How does a binder hold on to a helical surface where charged side chains lie among nonpolar ones? Covering the nonpolar groups is favorable, but any charge stripped of its water along the way needs a new partner. That is the problem posed by this site on a DUF1048 domain-containing protein, and the binder facing it is a 123-residue nanobody. All structures and binding effects here are computed rather than measured, and could be mistaken.

Target sequence: MTAKWIEAITGSLEQKKQYRQDMARIAALPPAYREAATAVNRYLTYSSGFTDGETLARMVTDHADLWERAALDGTPVRDVVGEDPVAFAEDFARAYAGKEWIDKERARLRAAIDDASRRDGAS

Starting nanobody: DVQLVESGGGLVQPGGSLRLSCAASGFTFSDKIMGWFRQAPGKEREFIGAIFPGGSVTFYAVSVKGRFTISRDNSKNTLYLQMNSLRPEDTAVYYCAAKDGRFFFSAEAYEYWGQGTLVTVSS

Folding the sequences together gives this model.
């Protein structure tokens, strides 16, 4: 259930390990919760987020935590996601699209262009 | 500086209702997951519920589900807790908090805290 872009942007060994651990947490859920969490995670990963690896890892961990607690408490899936699961997923993702991650991406872009410009000049 | 200021606490009879407010400043309120916690004398701080930035995702502790409603007004930087069907065991100091860590359900996930407002439910 892993989108290739997620693996590409999770840079540290610790982030990749945490991501795999959190996917295993989702896979271990009771069936209804596993199906719901898997579907939401798919939507989050394919809806074109521009999240750095640290922020992505936090989002996935919090998502797994939410579903584990819902399963433990017996909160029905519909009560977790409400009537509109797309609104749920997009609101969930919005919590991780804060200014810090975009500032990191802005800096990453500036650095990449600086590097490319140096390579071009060296060529 | 970050500030969270709760208001609206007071004395109310069993079965009554009360609405708490939490005024936020010093951070981008509309980007944050916000939570309500409470602490009764001699007990650990208890998670009540959380609300995501867009207001469409909420999660409640079993002890308050169906009786309490969390809402937010991002234009006023204000978080709300509507408490209905109050019981003596709801007596506690109520705190609003802003999440910056892991786990919605743990006080450790919340970086900024208000001073609290006392709610007493008694005949």
């Amino acid at each position: 259930m892993t989108a290739k872009w997620i693996e590409a942007i999770t840079g540290s060994l610790e982030q990749k390990k945490q991501y795999r651990q959190d996917m295993a947490r989702i896979a271990a859920l009771p069936p209804a919760y596993r199906e719901a969490a898997t579907a939401v995670n798919r939507y989050l990963t394919y809806s074109s987020g521009f999240t750095d690896g640290e922020t992505l890892a936090r989002m996935v961990t919090d998502h797994a935590d939410l579903w584990e607690r819902a399963a433990l408490d017996g909160t029905p899936v519909r009560d977790v996601v409400g009537e509109d699961p797309v609104a749920f997923a997009e609101d969930f993702a919005r919590a991780y699209a804060g200014k810090e991650w975009i500032d990191k991406e802005r800096a990453r872009l500036r650095a990449a262009i600086d590097d490319a410009s140096r390579r071009d000049g060296a060529s | 500086d970050v500030q969270l200021v709760e208001s609206g606490g007071g004395l109310v009879q069993p079965g009554g209702s009360l609405r708490l407010s939490c005024a936020a400043s010093g951070f981008t309120f509309s980007d944050k997951i916000m939570g309500w916690f409470r602490q009764a004398p001699g007990k650990e701080r208890e998670f009540i519920g959380a609300i995501f930035p867009g207001g469409s995702v909420t999660f409640y502790a079993v002890s308050v589900k169906g009786r309490f409603t969390i809402s937010r007004d991002n234009s006023k930087n204000t978080l709300y807790l509507q408490m209905n069907s109050l019981r003596p065991e709801d007596t506690a100091v109520y705190y609003c908090a802003a999440k910056d860590g892991r786990f919605f359900f743990s006080a450790e996930a919340y970086e900024y805290w208000g001073q609290g407002t006392l709610v007493t439910v008694s005949s």

Numbering runs sequentially along each chain, not by an antibody scheme. Each mutant is compared with the reference, the best design so far, which at first is the starting nanobody.

Should I33Y/F52G go into the affinity-maturation round?

Result: No; the pair is predicted to undermine binding severely. In the reference, Ile33 of CDR1 rests on target Ala95, while Phe52 of CDR2 covers target Asp91, Phe92 and Ala95. The mutant cannot be placed on the target with confidence. Glycine may leave a hollow and tyrosine may crowd the helix, but the two effects cannot be separated.

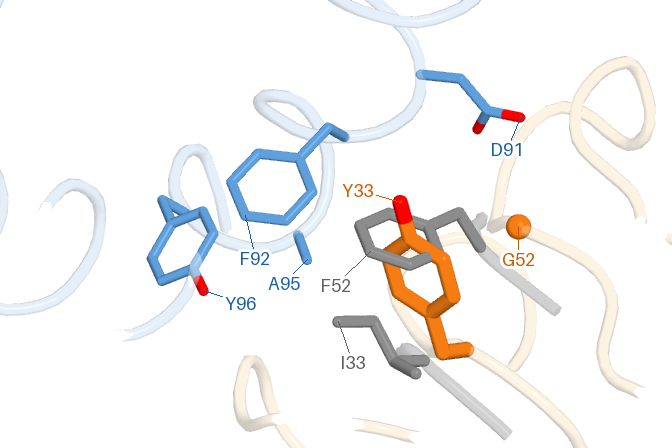
I33Y/F52G beside target Asp91, Phe92, Ala95 and Tyr96, with old side chains in gray, new ones in orange and target residues in blue. These views use one predicted model apiece and draw its polar contacts as dashes; a bond that most other predictions lack is treated as absent in the text.

Does F103N/F104Y do anything to predicted binding at all?

Result: Yes, it greatly weakens it in the model. In the binder's CDR3, Phe103 makes a backbone hydrogen bond to target Asp62 and leans on Asp65, and Phe104 lies against target Asp62, Leu66 and Phe92. No reliable complex emerges for the mutant. Both edits add polarity, which may be costly near nonpolar target side chains.

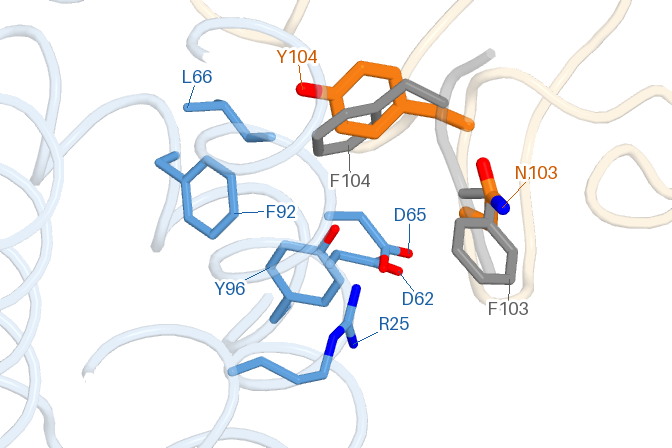
F103N/F104Y with target Asp62, Asp65, Leu66 and Phe92.

True or false: the D100R/F104H mutant is predicted to bind the target less tightly than the reference does.

Result: True, it is expected to bind far less tightly. Before the edits, binder Asp100 only grazes target Arg58, whereas binder Phe104 reaches the nonpolar target pair Leu66 and Phe92. Afterwards the binding geometry is uncertain. The smaller, more polar histidine is a plausible cause, though this mutant alone cannot establish that.

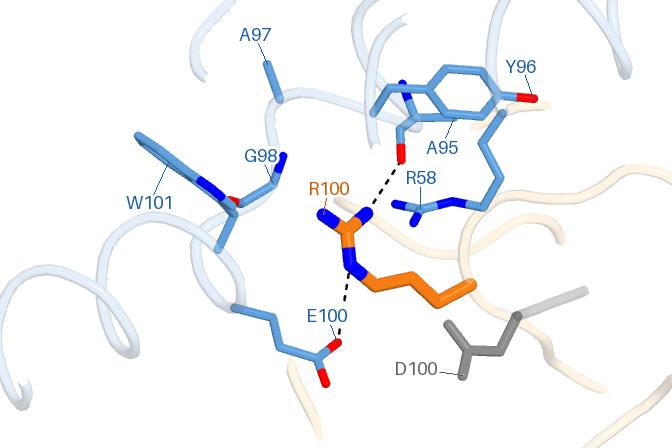
The D100R edit, with target Arg58, Tyr96, Glu100 and Trp101.

Does D100R alone leave the nanobody's predicted affinity intact?

Result: No, computed affinity actually increases, and this mutant becomes the reference. Binder Arg100 brushes target Arg58 as lightly as the aspartate does, and binder Ser30 loses its backbone hydrogen bond to target Arg94, so the contacts do not explain the gain. Isolating D100R does, however, point to F104H as the damaging half of the previous pair.

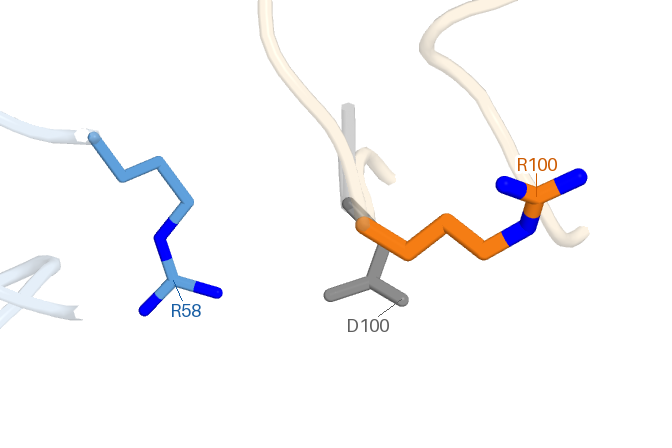
D100R next to target Arg58.

Should P53F be taken into affinity maturation?

Result: No; it seems to undermine modelled binding badly. Pro53 in CDR2 sits against target Arg94 and Ala95, and with phenylalanine there the model settles on no clear arrangement. Proline is compact and restricts the backbone, so a large ring may both crowd the target helix and loosen the loop.

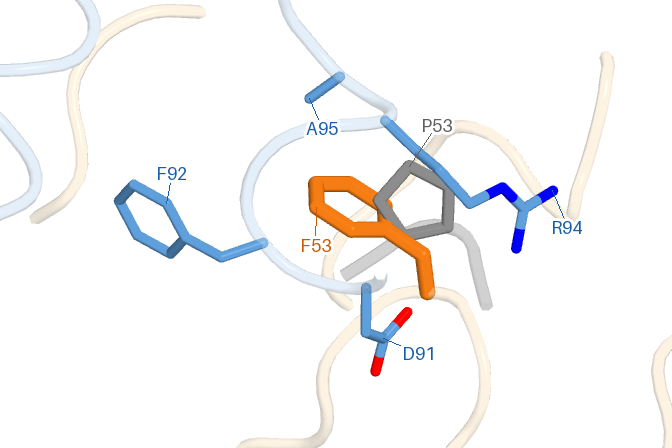
P53F with target Asp91, Phe92, Arg94 and Ala95.

Does F52M have any effect on predicted binding?

Result: Yes, the prediction is much weaker binding. Binder Met52 still touches target Asp91 and Phe92 but lacks the phenylalanine's contact with Ala95. Elsewhere, binder Ser56 trades packing against target Asp91 for a hydrogen bond, and binder Phe104 gains contact with target Phe92. Being nonpolar is apparently not enough at position 52, where a broad, rigid ring probably fills the space better than a flexible chain.

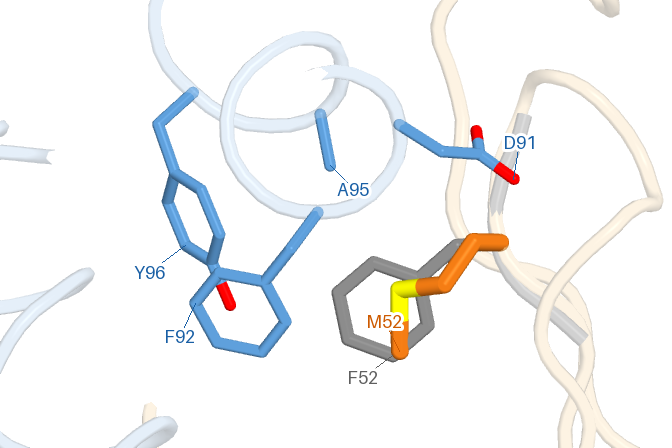
F52M with target Asp91, Phe92, Ala95 and Tyr96.

True or false: G55N/G101Y gives looser predicted binding than the reference.

Result: True, modelled binding is far looser. Binder Gly55 makes a backbone hydrogen bond to target Asp91, and binder Gly101 lies at the fringe of target Arg58 and Asp62. The mutant has no dependable docked structure. The CDR2 turn may need glycine's flexibility, or tyrosine may be too bulky in CDR3; either could account for the loss.

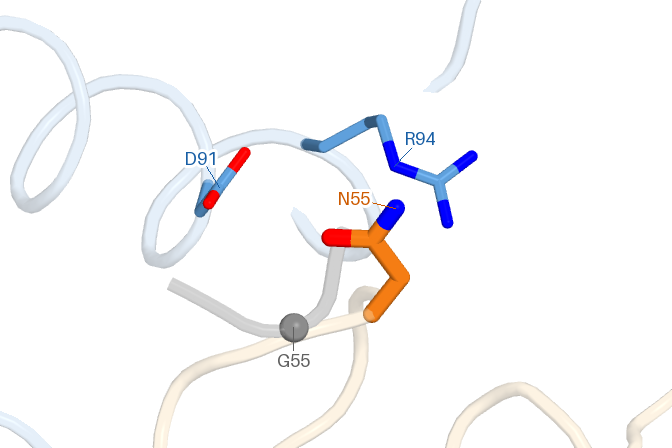
The G55N edit, with target Asp91 and Arg94.

Does R102Y leave computed affinity intact?

Result: No, predicted affinity drops. Binder Arg102 lies along target Arg58 and Thr61 and hydrogen-bonds to Gln18. Tyrosine keeps the packing but loses that bond, while binder Ser30 regains its backbone bond to target Arg94. The long reach and polar tip of arginine seem better suited to this spot.

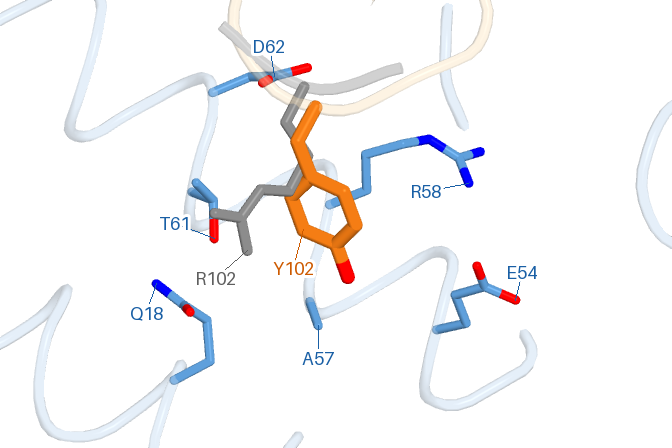
R102Y with target Gln18, Arg58, Thr61 and Asp62.

Should F103Y/F105Y go forward into affinity maturation?

Result: No; it is expected to impair binding greatly. Binder residue 103 keeps its contact with target Thr61 and its backbone bond to Asp62, and adds a contact with Asp65. Binder residue 105 meets target Asp65 and Arg69 either way. These contacts do not explain the loss, although partly burying a new hydroxyl without a partner could be costly.

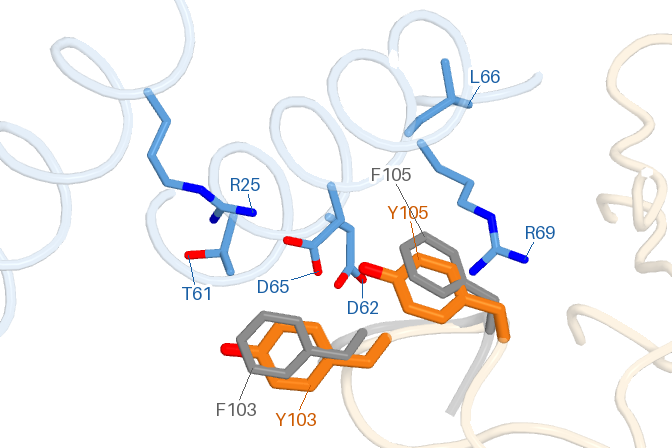
F103Y/F105Y with target Thr61, Asp62, Asp65 and Arg69.

Does P53W change modelled binding at all?

Result: Yes, it is predicted to weaken it sharply. The binder proline's fit against target Arg94 and Ala95 gives way to a complex too uncertain to interpret. Tryptophan fares like phenylalanine, again suggesting that this position needs proline's small size or its backbone shape.

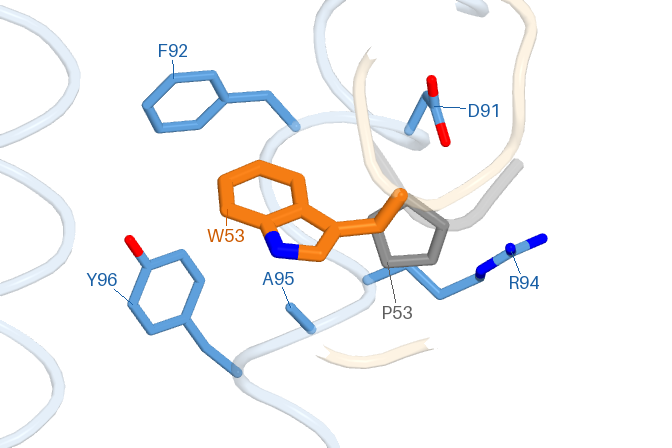
P53W with target Asp91, Arg94, Ala95 and Tyr96.

True or false: the F59M mutant is expected to hold the target less tightly than the reference does.

Result: True, and by a wide predicted margin. Phe59 in CDR2 spans target Leu66, Arg69 and Ala70, whereas methionine reaches only Arg69. Other contacts shift too: binder Ser30 and Ser56 gain hydrogen bonds, and target Asp65 is touched by binder Phe104 instead of Phe105. As at position 52, methionine appears unable to cover the surface that a flat ring does.

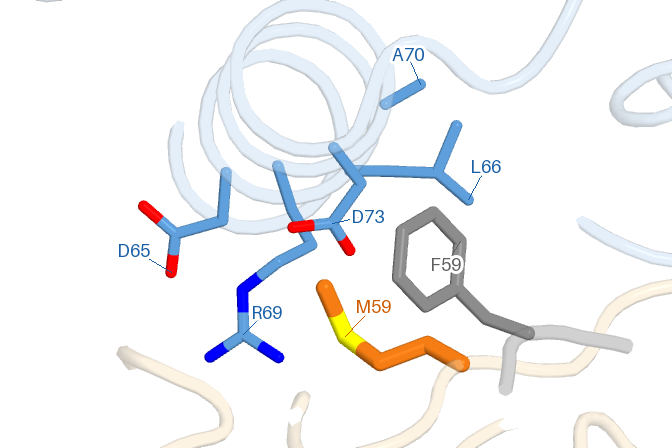
F59M with target Leu66, Arg69, Ala70 and Asp73.

Does D31E/F104R preserve the binder's predicted affinity?

Result: No, computed affinity falls steeply. In the current reference, binder Asp31 only skims target Ala95 and Lys99, and binder Phe104 makes just a glancing contact with target Asp62. The mutant finds no convincing placement. Replacing an aromatic ring with a charge is the more drastic change, but this pair does not isolate it.

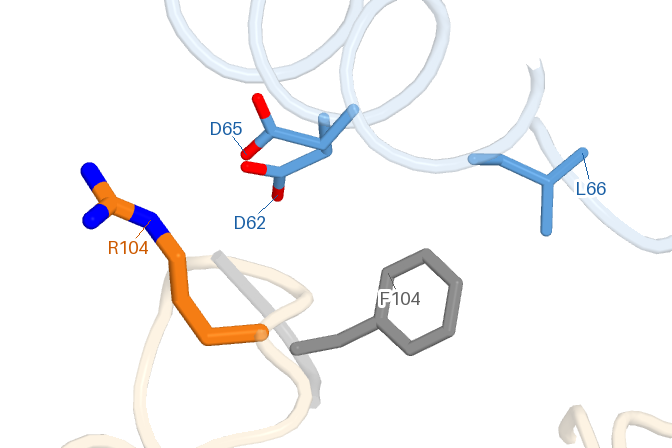
The F104R edit, with target Asp62, Asp65 and Leu66.

Does K32L belong in the affinity-maturation round?

Result: No; the model has it undermining binding heavily. Lys32 in CDR1 is just within reach of target Glu100, while leucine makes no consistent target contact. Binder Arg102 and Phe103 also lose their packing against target Thr61. The lysine may supply electrostatic attraction or help position CDR3, so a residue with little direct contact can still matter.

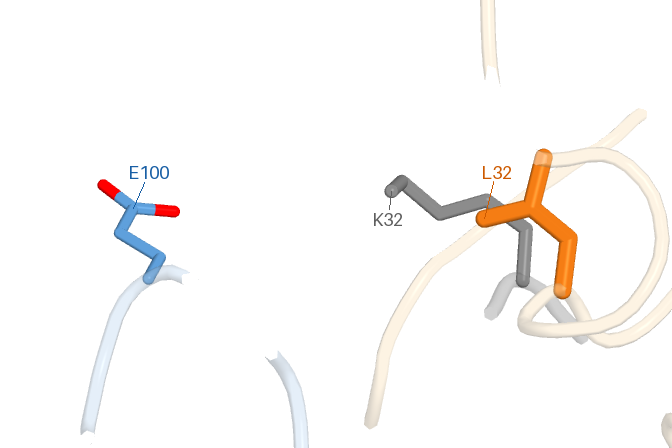
K32L near target Glu100.

Does F104Y on its own do anything to predicted binding?

Result: Yes, it weakens computed binding drastically. Although binder Phe104 only brushes target Asp62 in this reference, adding a hydroxyl leaves no trustworthy bound structure. That light contact does not explain the result. The starting model, where the ring meets target Leu66 and Phe92, suggests a nonpolar seat that tolerates polar groups poorly.

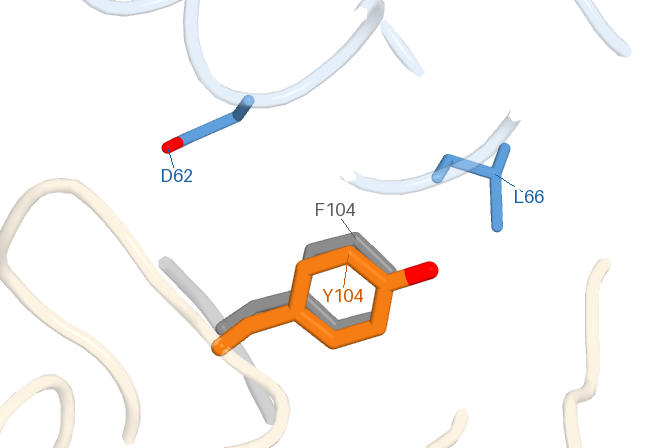
F104Y with target Asp62 and Leu66.

True or false: the V57N mutant binds less tightly than the reference in the model.

Result: False; it is predicted to bind more tightly, and V57N joins D100R in the reference. Val57 in CDR2 touches target Phe88 and Asp91 and makes a backbone hydrogen bond to the latter. Asparagine retains only the Phe88 contact. Meanwhile, binder Ser30 recovers its backbone bond to target Arg94, and binder Asp31 meets target Gly98 and hydrogen-bonds to the backbone of target Lys99. The benefit may therefore be indirect, through a shift that seats CDR1 better.

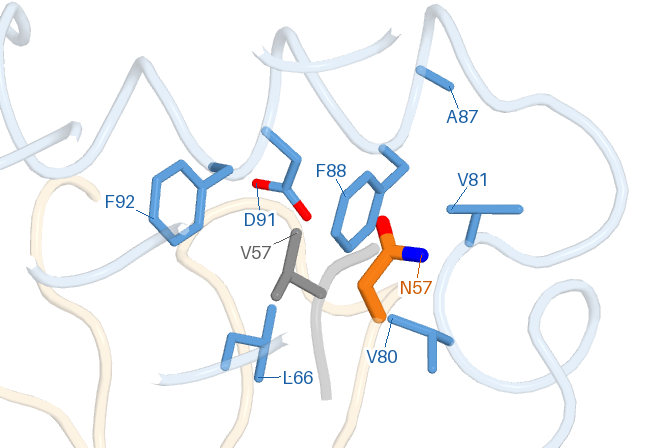
V57N with target Ala87, Phe88, Asp91 and Phe92.

Does G101K/F103G leave modelled affinity unchanged?

Result: No, predicted affinity rises, and both edits enter the reference. Binder Lys101, like the glycine before it, hardly touches target Arg58 and Asp62. Binder Gly103 gives up the ring's packing against target Thr61 and Asp65 but keeps the backbone bond to Asp62. Binder Lys99 now presses against target Asp62 and hydrogen-bonds to Tyr96, though it also nears the like charge of Arg58. CDR3 may be settling into a better fit, but neither edit can be credited alone.

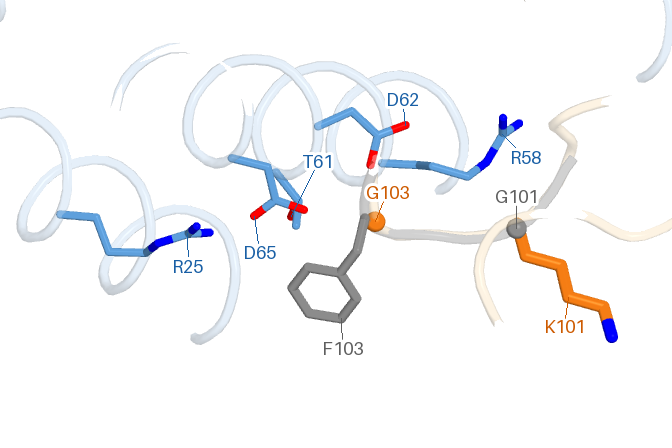
G101K/F103G with target Arg58, Thr61, Asp62 and Asp65.

Should F104R be included in affinity maturation?

Result: No; it is predicted to do great harm to binding. Binder Phe104 now nestles against target Asp65, Leu66 and Phe92, with a backbone hydrogen bond to Asp65. With arginine, no credible complex is found. Despite the acidic neighbors, this seat seems to want a nonpolar ring, which also fits the histidine and tyrosine mutants.

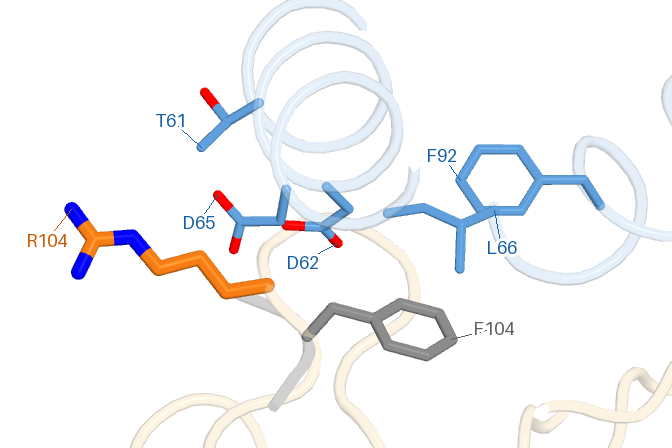
F104R laid onto the reference's pose, with target Asp62, Asp65, Leu66 and Phe92.

Does P53R make any difference to computed binding?

Result: Yes, predicted binding becomes much weaker. Binder Pro53 fits against target Asp91, Arg94 and Ala95, and the mutant cannot be reliably positioned. Repulsion from target Arg94 may contribute, but uncharged phenylalanine and tryptophan also fare poorly, so excess bulk or lost rigidity is the more general explanation.

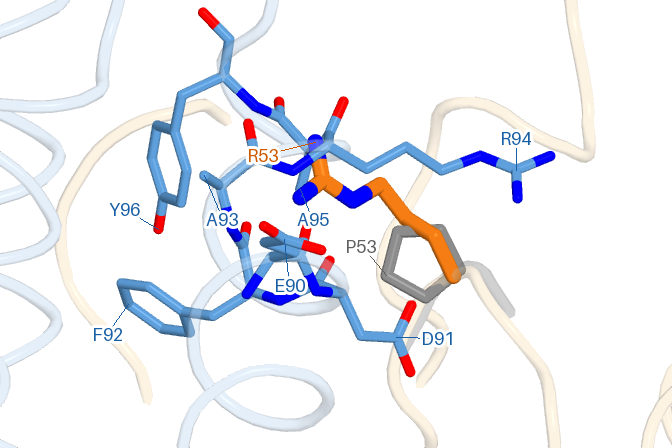
P53R laid onto the reference's pose, with target Glu90, Asp91, Arg94 and Ala95.

The best design overall carries V57N/D100R/G101K/F103G. It is predicted to bind far better than the starting nanobody, and its interface is modelled with confidence.

Final nanobody: DVQLVESGGGLVQPGGSLRLSCAASGFTFSDKIMGWFRQAPGKEREFIGAIFPGGSNTFYAVSVKGRFTISRDNSKNTLYLQMNSLRPEDTAVYYCAAKRKRGFFSAEAYEYWGQGTLVTVSS

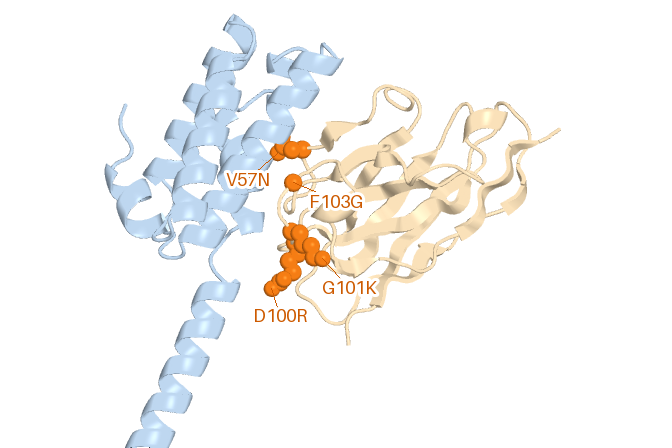
The whole final complex, with the target in pale blue, the binder in pale orange and side chains that differ from the start as orange spheres.

What, then, does this target want from a binder? The predictions favor phenylalanine at binder positions 52, 59 and 104, together covering target Leu66, Ala70, Phe88 and Phe92, with binder Phe105 alongside and a compact Pro53 against target Arg94 and Ala95. They prefer asparagine to valine at position 57, and accept glycine at 103, at least when paired with Lys101, with its backbone bond to target Asp62 retained.

Around this core, the models favor long, basic side chains. Binder Lys99 forms a salt bridge with target Asp62, binder Arg100 forms one with target Glu100 in the final complex, and binder Arg102 hydrogen-bonds to target Thr61. Binder Lys32 also appears worth keeping. The changes to avoid, as predicted, are bulky residues at 53, methionine in place of the rings at 52 and 59, and polar or charged groups at 104, even a single hydroxyl.